Tuning a two-helix minibinder against a Roseateles phasin domain protein

A phenylalanine sits at the heart of this site, on a helical surface rich in leucines and edged with glutamines and aspartates. It belongs to the target, a phasin domain-containing protein from Roseateles.

Target sequence: MPQGRGGTLMSRRQQSASPAASAPPDAGITLMTATVLPIWTRQLRAIQDTVQGGAVDLLSCFAGIMGLQDLLDSEIKAMPADAAHTLALQQLSQELALQCERALVGLQFGDRATQMLDILHDDTQRFSQELPNMAHADAAEAQAWLDALEARYTTDEQRDSHHGESTGPPHNNVEFF

The starting binder has 64 residues, arranged as two helices joined by a loop: SEKLLRKYREFKAATKEVMKALMEIIKDPGSEELNDKLAEAVKVFMEKQKEFEEEFKKVMKALQ

This is the structural model for those sequences.
């Protein structure tokens, strides 16, 4: 009986302990979680850094706008004046309008953050859906998961963070304004 | 002109409100409420910028 592999005894015990639903946590699920969660944590940090960096850059731009407004305030209070004063008014107003336009373009950091959030959200949903299929996952499957995630990235911030690089803005933030 | 100065003061006030909203976001970058406040502040800023520029153009044309 010890070598009886066709035993109905095994079938009865196996039915009461469903391997997918009632089995102890296995190495496959643990390996996938331990491999993927650190990447998601880095992506969340990259999103926070993108928002904070974008806000800091915009604040600097709006401080410049306030500086131009202060100069223009002096000229407006002195109106009407001579031709040199009128030229200064026109030049300051034009520069102010240009800096306002640049500042409004700088709000695009929000679109980048939304794209990064959408991709991370979708990957957490995909992970939840695939959990029942991870019982026997190995290192190759964990790497394949990360490669598939990386292929969906739309920003340099995501790619840099995925590989453990700088969490700061990936572009030159001064030139963005 | 009184109207120009009033539009200009409103534009400056709107600029300060955007800066306040940005400073709050820097301290709490994950807050949806703060992002909504920034979006509203920017909307007002754009409106006041447009109003100021329209009045400024009228005044400058009258000076020529």
């Amino acid at each position: 009986m010890p070598q009886g592999r066709g035993g109905t005894l095994m079938s009865r015990r196996q039915q009461s302990a469903s391997p997918a639903a009632s089995a102890p946590p296995d190495a496959g699920i643990t390996l996938m979680t331990a491999t993927v969660l650190p990447i998601w944590t880095r992506q969340l940090r990259a999103i926070q850094d993108t928002v904070q960096g974008g806000a800091v850059d915009l604040l600097s731009c709006f401080a410049g706008i306030m500086g131009l407004q202060d100069l223009l305030d002096s000229e407006i209070k002195a109106m009407p004046a001579d031709a040199a004063h009128t030229l200064a008014l026109q030049q300051l107003s034009q520069e102010l309008a240009l800096q306002c336009e640049r500042a409004l373009v700088g709000l695009q950091f929000g679109d980048r953050a939304t794209q990064m959030l959408d991709i991370l959200h979708d990957d957490t949903q995909r992970f939840s859906q695939e959990l029942p299929n991870m019982a026997h996952a190995d290192a190759a499957e964990a790497q394949a998961w990360l490669d598939a995630l990386e292929a969906r990235y739309t920003t340099d911030e995501q790619r840099d963070s995925h590989h453990g690089e700088s969490t700061g803005p990936p572009h030159n933030n001064v030139e963005f304004f | 002109s009184e109207k120009l100065l009033r539009k200009y003061r409103e534009f400056k006030a709107a600029t300060k409100e955007v800066m306040k909203a940005l400073m709050e976001i820097i301290k709490d970058p994950g807050s949806e409420e703060l992002n909504d406040k920034l979006a509203e502040a920017v909307k007002v800023f754009m409106e006041k910028q447009k109003e100021f520029e329209e009045e400024f153009k009228k005044v400058m044309k009258a000076l020529q």

Every complex described here is a model, and every binding outcome is a prediction rather than a measurement. Each round edits the reference, meaning the best design so far, and is judged against it.

Round 1 makes K12S+T15A+L22N+I26E in the first helix, and the variant is predicted to bind far worse. It cannot be placed reliably on the target, so only the old contacts offer clues. Binder Lys12 forms a salt bridge with target Asp73, Thr15 hydrogen-bonds to target Gln69, and Leu22 and Ile26 cover a greasy patch around target Ala55. Stripping polar partners while putting polar groups on that patch could hurt in both places, but no single edit can be blamed.

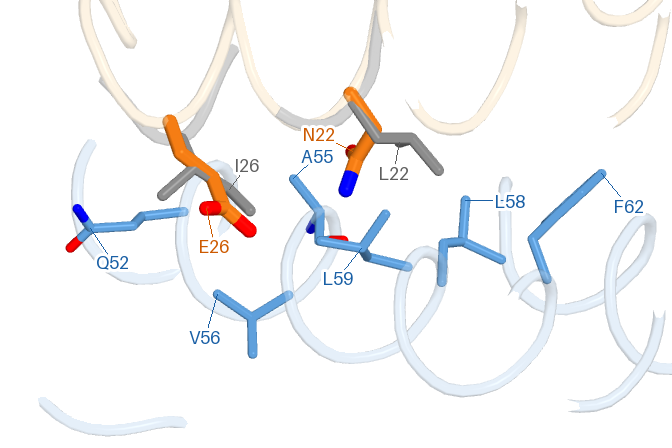
L22N and I26E, overlaid on the reference pose near target Ala55, Val56 and Leu59, with old side chains gray, new ones orange and target residues blue. In every panel, a dashed line is a polar contact in that particular model; only those that persist from model to model count as bonds in the text.

Round 2 tries F45L in the second helix. This design is predicted to bind worse and has no dependable pose. Binder Phe45 rests against target Phe62, Cys100 and Leu104. Leucine is also hydrophobic, but probably too small to fill the space of the ring.

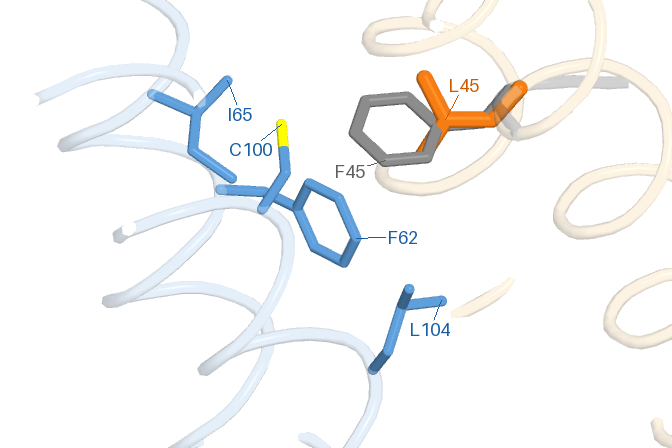
F45L beside target Phe62, Ile65, Cys100 and Leu104.

Round 3 combines M19F+I26F+M60H+Q64F, which is predicted to bind much worse. The model finds no convincing placement. In the reference, binder Met19 fits among target Leu59, Phe62, Ala63 and Met66, while Met60 lies along target Thr86, Leu89 and Gln90. Rigid rings may fit poorly where flexible methionines do, though the edits cannot be separated.

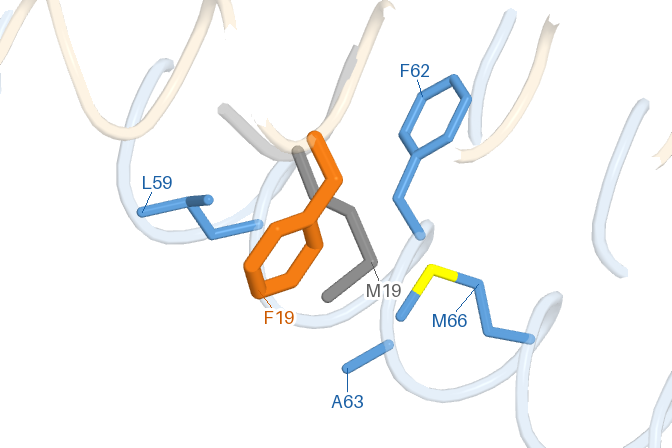
M19F among target Leu59, Phe62, Ala63 and Met66.

In round 4, K12L alone is predicted to bind far worse, again without a trustworthy pose. Leucine cannot replace the lysine's salt bridge to target Asp73, which suggests that this acidic stretch needs a positive partner.

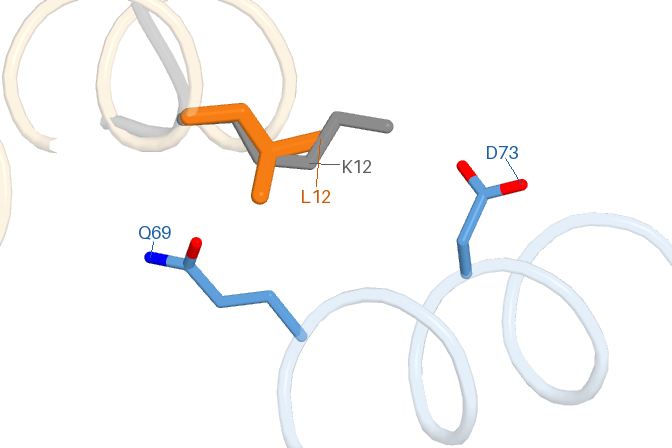
K12L, overlaid on the reference pose near target Gln69 and Asp73.

Round 5 brings E32Q+N35Q+Q49Y+E53Q to the second helix. The result is predicted to bind better and becomes the reference. Binder Gln49 reached only target Cys100, whereas Tyr49 also spreads over Leu96 and Ala97. The binder's Gln35 and Gln53 only graze the target, and Gln32 makes no lasting contact. The broader tyrosine is a plausible contributor, but the set also removes two negative charges, so the credit stays shared.

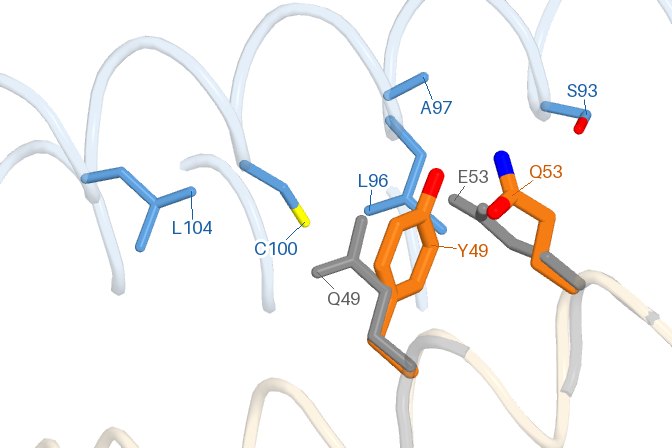
Q49Y and E53Q near target Leu96, Ala97 and Cys100.

Round 6 tests L22F, and the design is predicted to bind far worse. Its position on the target is uncertain. Binder Leu22 nestles against target Ala55, Leu58 and Leu59, where a larger ring presumably cannot be accommodated.

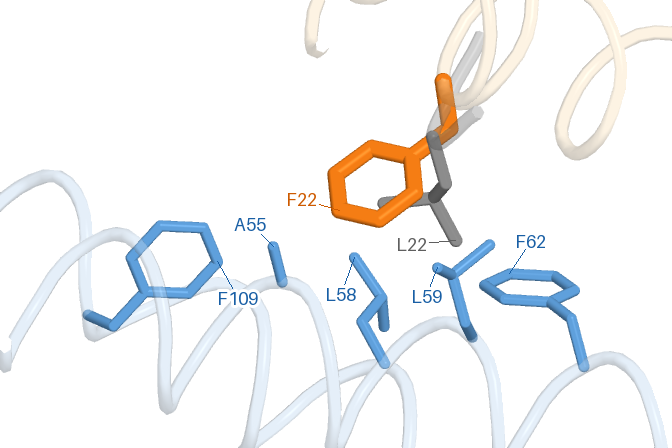
L22F near target Ala55, Leu58, Leu59 and Phe62.

With K16L+F45L+V59I+L63M, the round 7 variant is predicted to bind much worse. Binder Leu16 still meets target Met66, Ile59 still meets target Met79, and Met63 settles against target Met79 and Thr86. Binder Leu45 keeps target Phe62 but loses Cys100. That loss agrees with round 2, although it may not account for the whole drop.

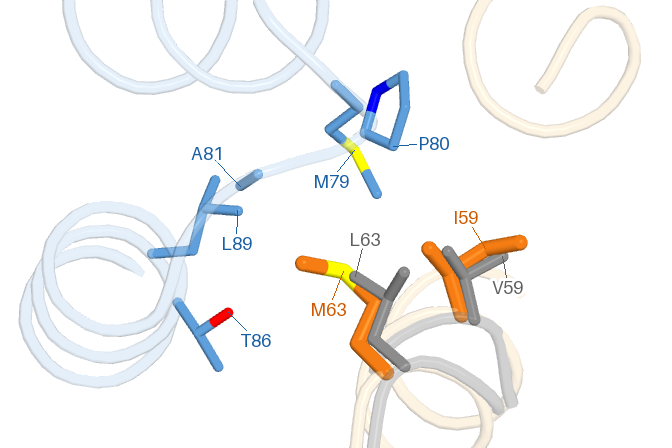
L63M and V59I near target Met79, Thr86 and Leu89.

Round 8 makes L5A, which is predicted to bind about as well, so the reference stays. Alanine gives up the leucine's contact with target Ile76. This contact at the tip of the first helix appears to contribute little here.

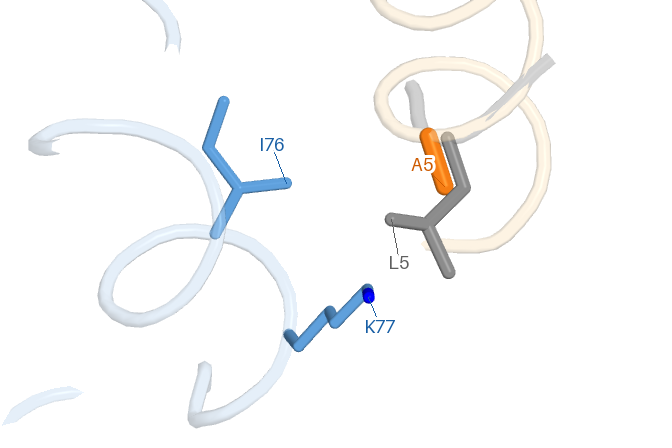
L5A next to target Ile76 and Lys77.

Round 9 introduces Y49F and is predicted to bind worse. The ring still covers target Leu96, Ala97 and Cys100, so the contacts do not explain the decline. Since only the hydroxyl is removed, that group seems to be useful.

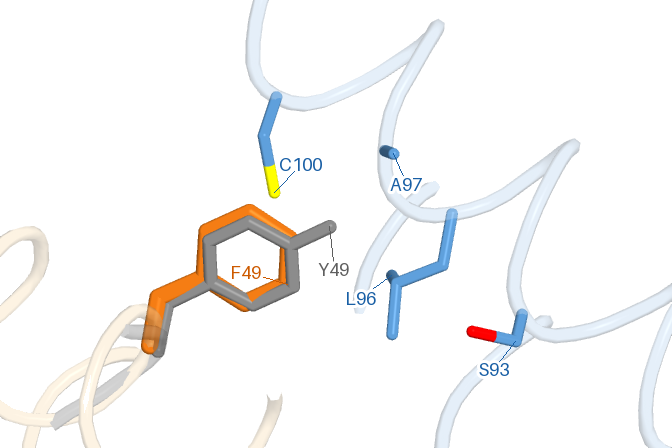
Y49F beside target Leu96, Ala97 and Cys100.

I26W, in round 10, is predicted to bind worse. The backbone hydrogen bond to target Gln52 survives, but the tryptophan leaves target Ala55 and Val56 and lies against Asn172, near the end of the target chain. Binder Ile25 also loses target Ala55, and Met19 loses target Ala63. The bulky ring probably loosens the local fit.

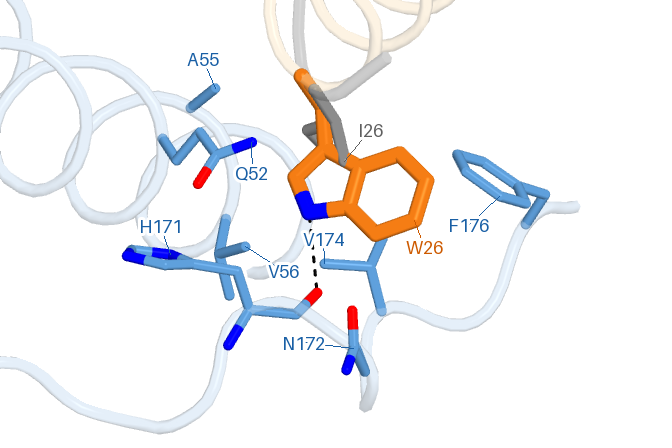
I26W with target Gln52, Ala55, Val56 and Asn172.

Round 11 makes I25V, a design that is predicted to bind better and takes over as the reference. Valine still touches target Ala55, while binder Leu22 gains target Phe62 and Ile26 gains target Leu59. Removing a methyl group may let the helix sit closer, so that the neighbours reach further.

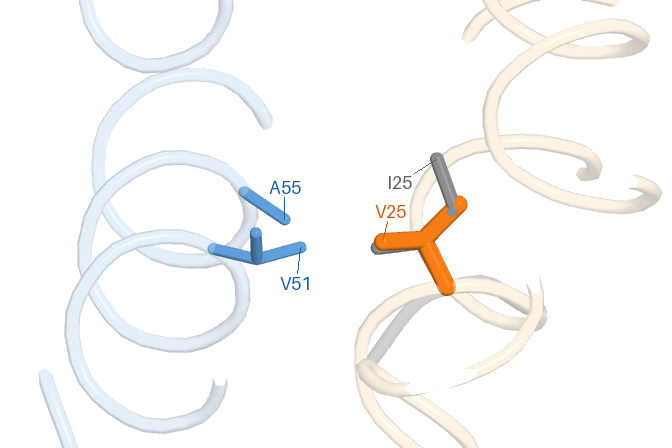
I25V beside target Val51 and Ala55.

For round 12, F11I+P29I+F45V+V59F is predicted to bind far worse. No reliable complex emerges. The set alters binder contacts all along the site, from target Val51 at the loop to target Met79 at the helix ends. Shrinking binder Phe45 is a suspect, given round 2, but its share is unknown.

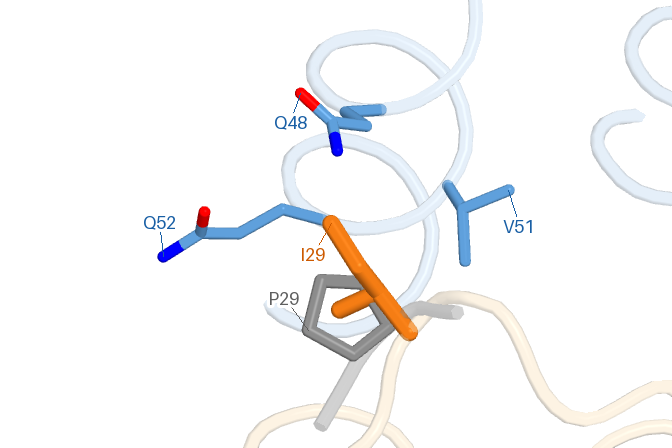
P29I near target Gln48, Val51 and Gln52.

In round 13, Y8N is predicted to bind better, and the edit is carried forward. Binder Tyr8 lay across target Gln69, Leu72, Asp73 and Ile76, and asparagine retains just the hydrogen bond to the Gln69 backbone. Around it, binder Leu5 reaches target Asp73 and Lys77, and Arg9 takes over the Asp73 salt bridge from Lys12. The smaller residue apparently lets its neighbours find a better arrangement.

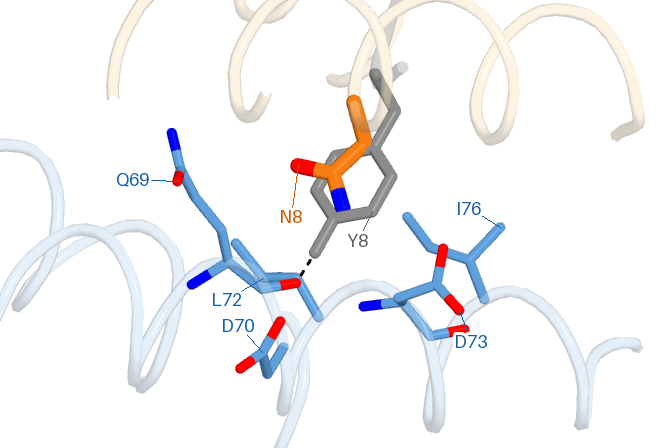
Y8N near target Gln69, Leu72, Asp73 and Ile76.

Round 14 tries F11S. It is predicted to bind better and becomes the new reference. The phenylalanine leaned on target Gln69 and Leu96, whereas serine hydrogen-bonds to Gln69. Binder Asn8 now touches target Ile76, and Tyr49 hydrogen-bonds to the backbone of target Ala97. A small hydroxyl side chain seems to suit the glutamine's amide better than a ring does.

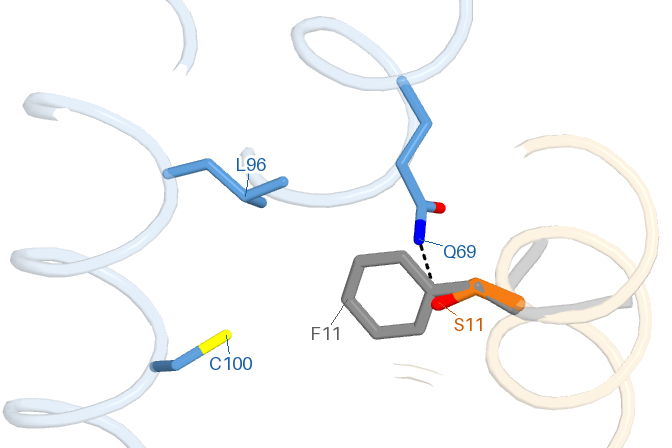
F11S with target Gln69, Leu96 and Cys100.

Round 15 puts P29Y in the loop, and this variant is predicted to bind worse. Tyrosine meets the same target residues as proline: Gln48, Val51 and Gln52. However, binder Ile26 loses its backbone hydrogen bond to target Gln52, and Gln35 loses target Val51. Proline's rigidity may hold the turn in a shape that supports those contacts.

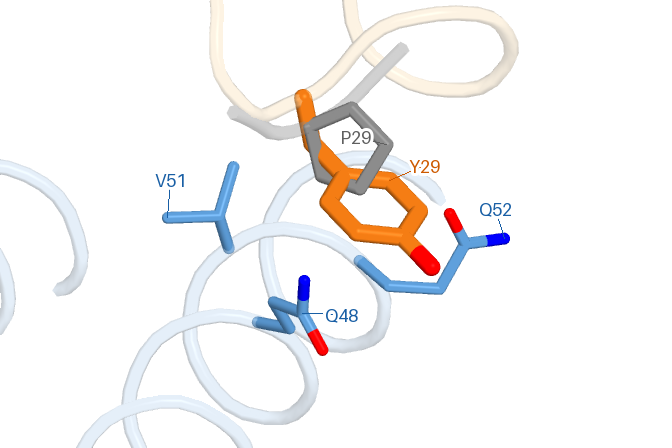
P29Y beside target Gln48, Val51 and Gln52.

The best design overall is the one from round 14, carrying Y8N+F11S+I25V+E32Q+N35Q+Q49Y+E53Q. It is predicted to bind far better than the start, with a confidently modelled interface.

Final sequence: SEKLLRKNRESKAATKEVMKALMEVIKDPGSQELQDKLAEAVKVFMEKYKEFQEEFKKVMKALQ

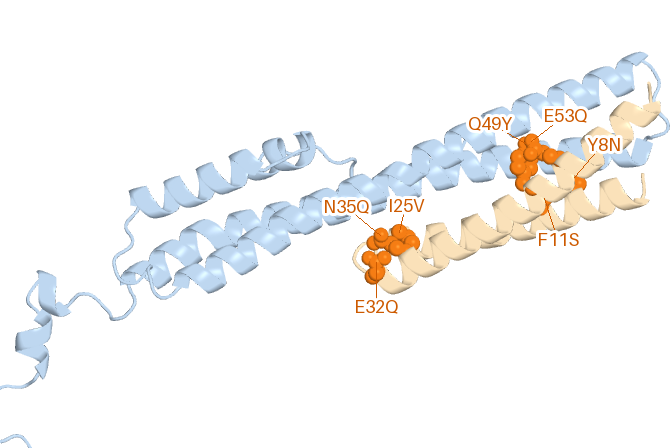
The final complex, with the target pale blue, the binder pale orange and the side chains that differ from the start as orange spheres.

For this target, the predictions favor a closely fitted hydrophobic core. Binder Met19, Leu22, Val25 and Ile26 cover the target from Ala55 to Met66, with Pro29 at the turn. On the second helix, the preferred residues are Phe45, against target Phe62 and Cys100, and Tyr49, whose ring covers target Leu96 and Cys100. Binder Phe56 and Met60 extend the interface to target Leu89, though neither is tested alone.

Around target Gln69, the predictions favor small hydrogen-bonding side chains, as in binder Asn8, Ser11 and Thr15. Positive charges belong beside them: in the final model, binder Arg9 pairs with target Asp73 and Lys12 with target Asp70. The changes to avoid are large rings at binder positions 22, 26 and 29, a smaller side chain at 45, loss of the hydroxyl at 49, and loss of the charge at 12.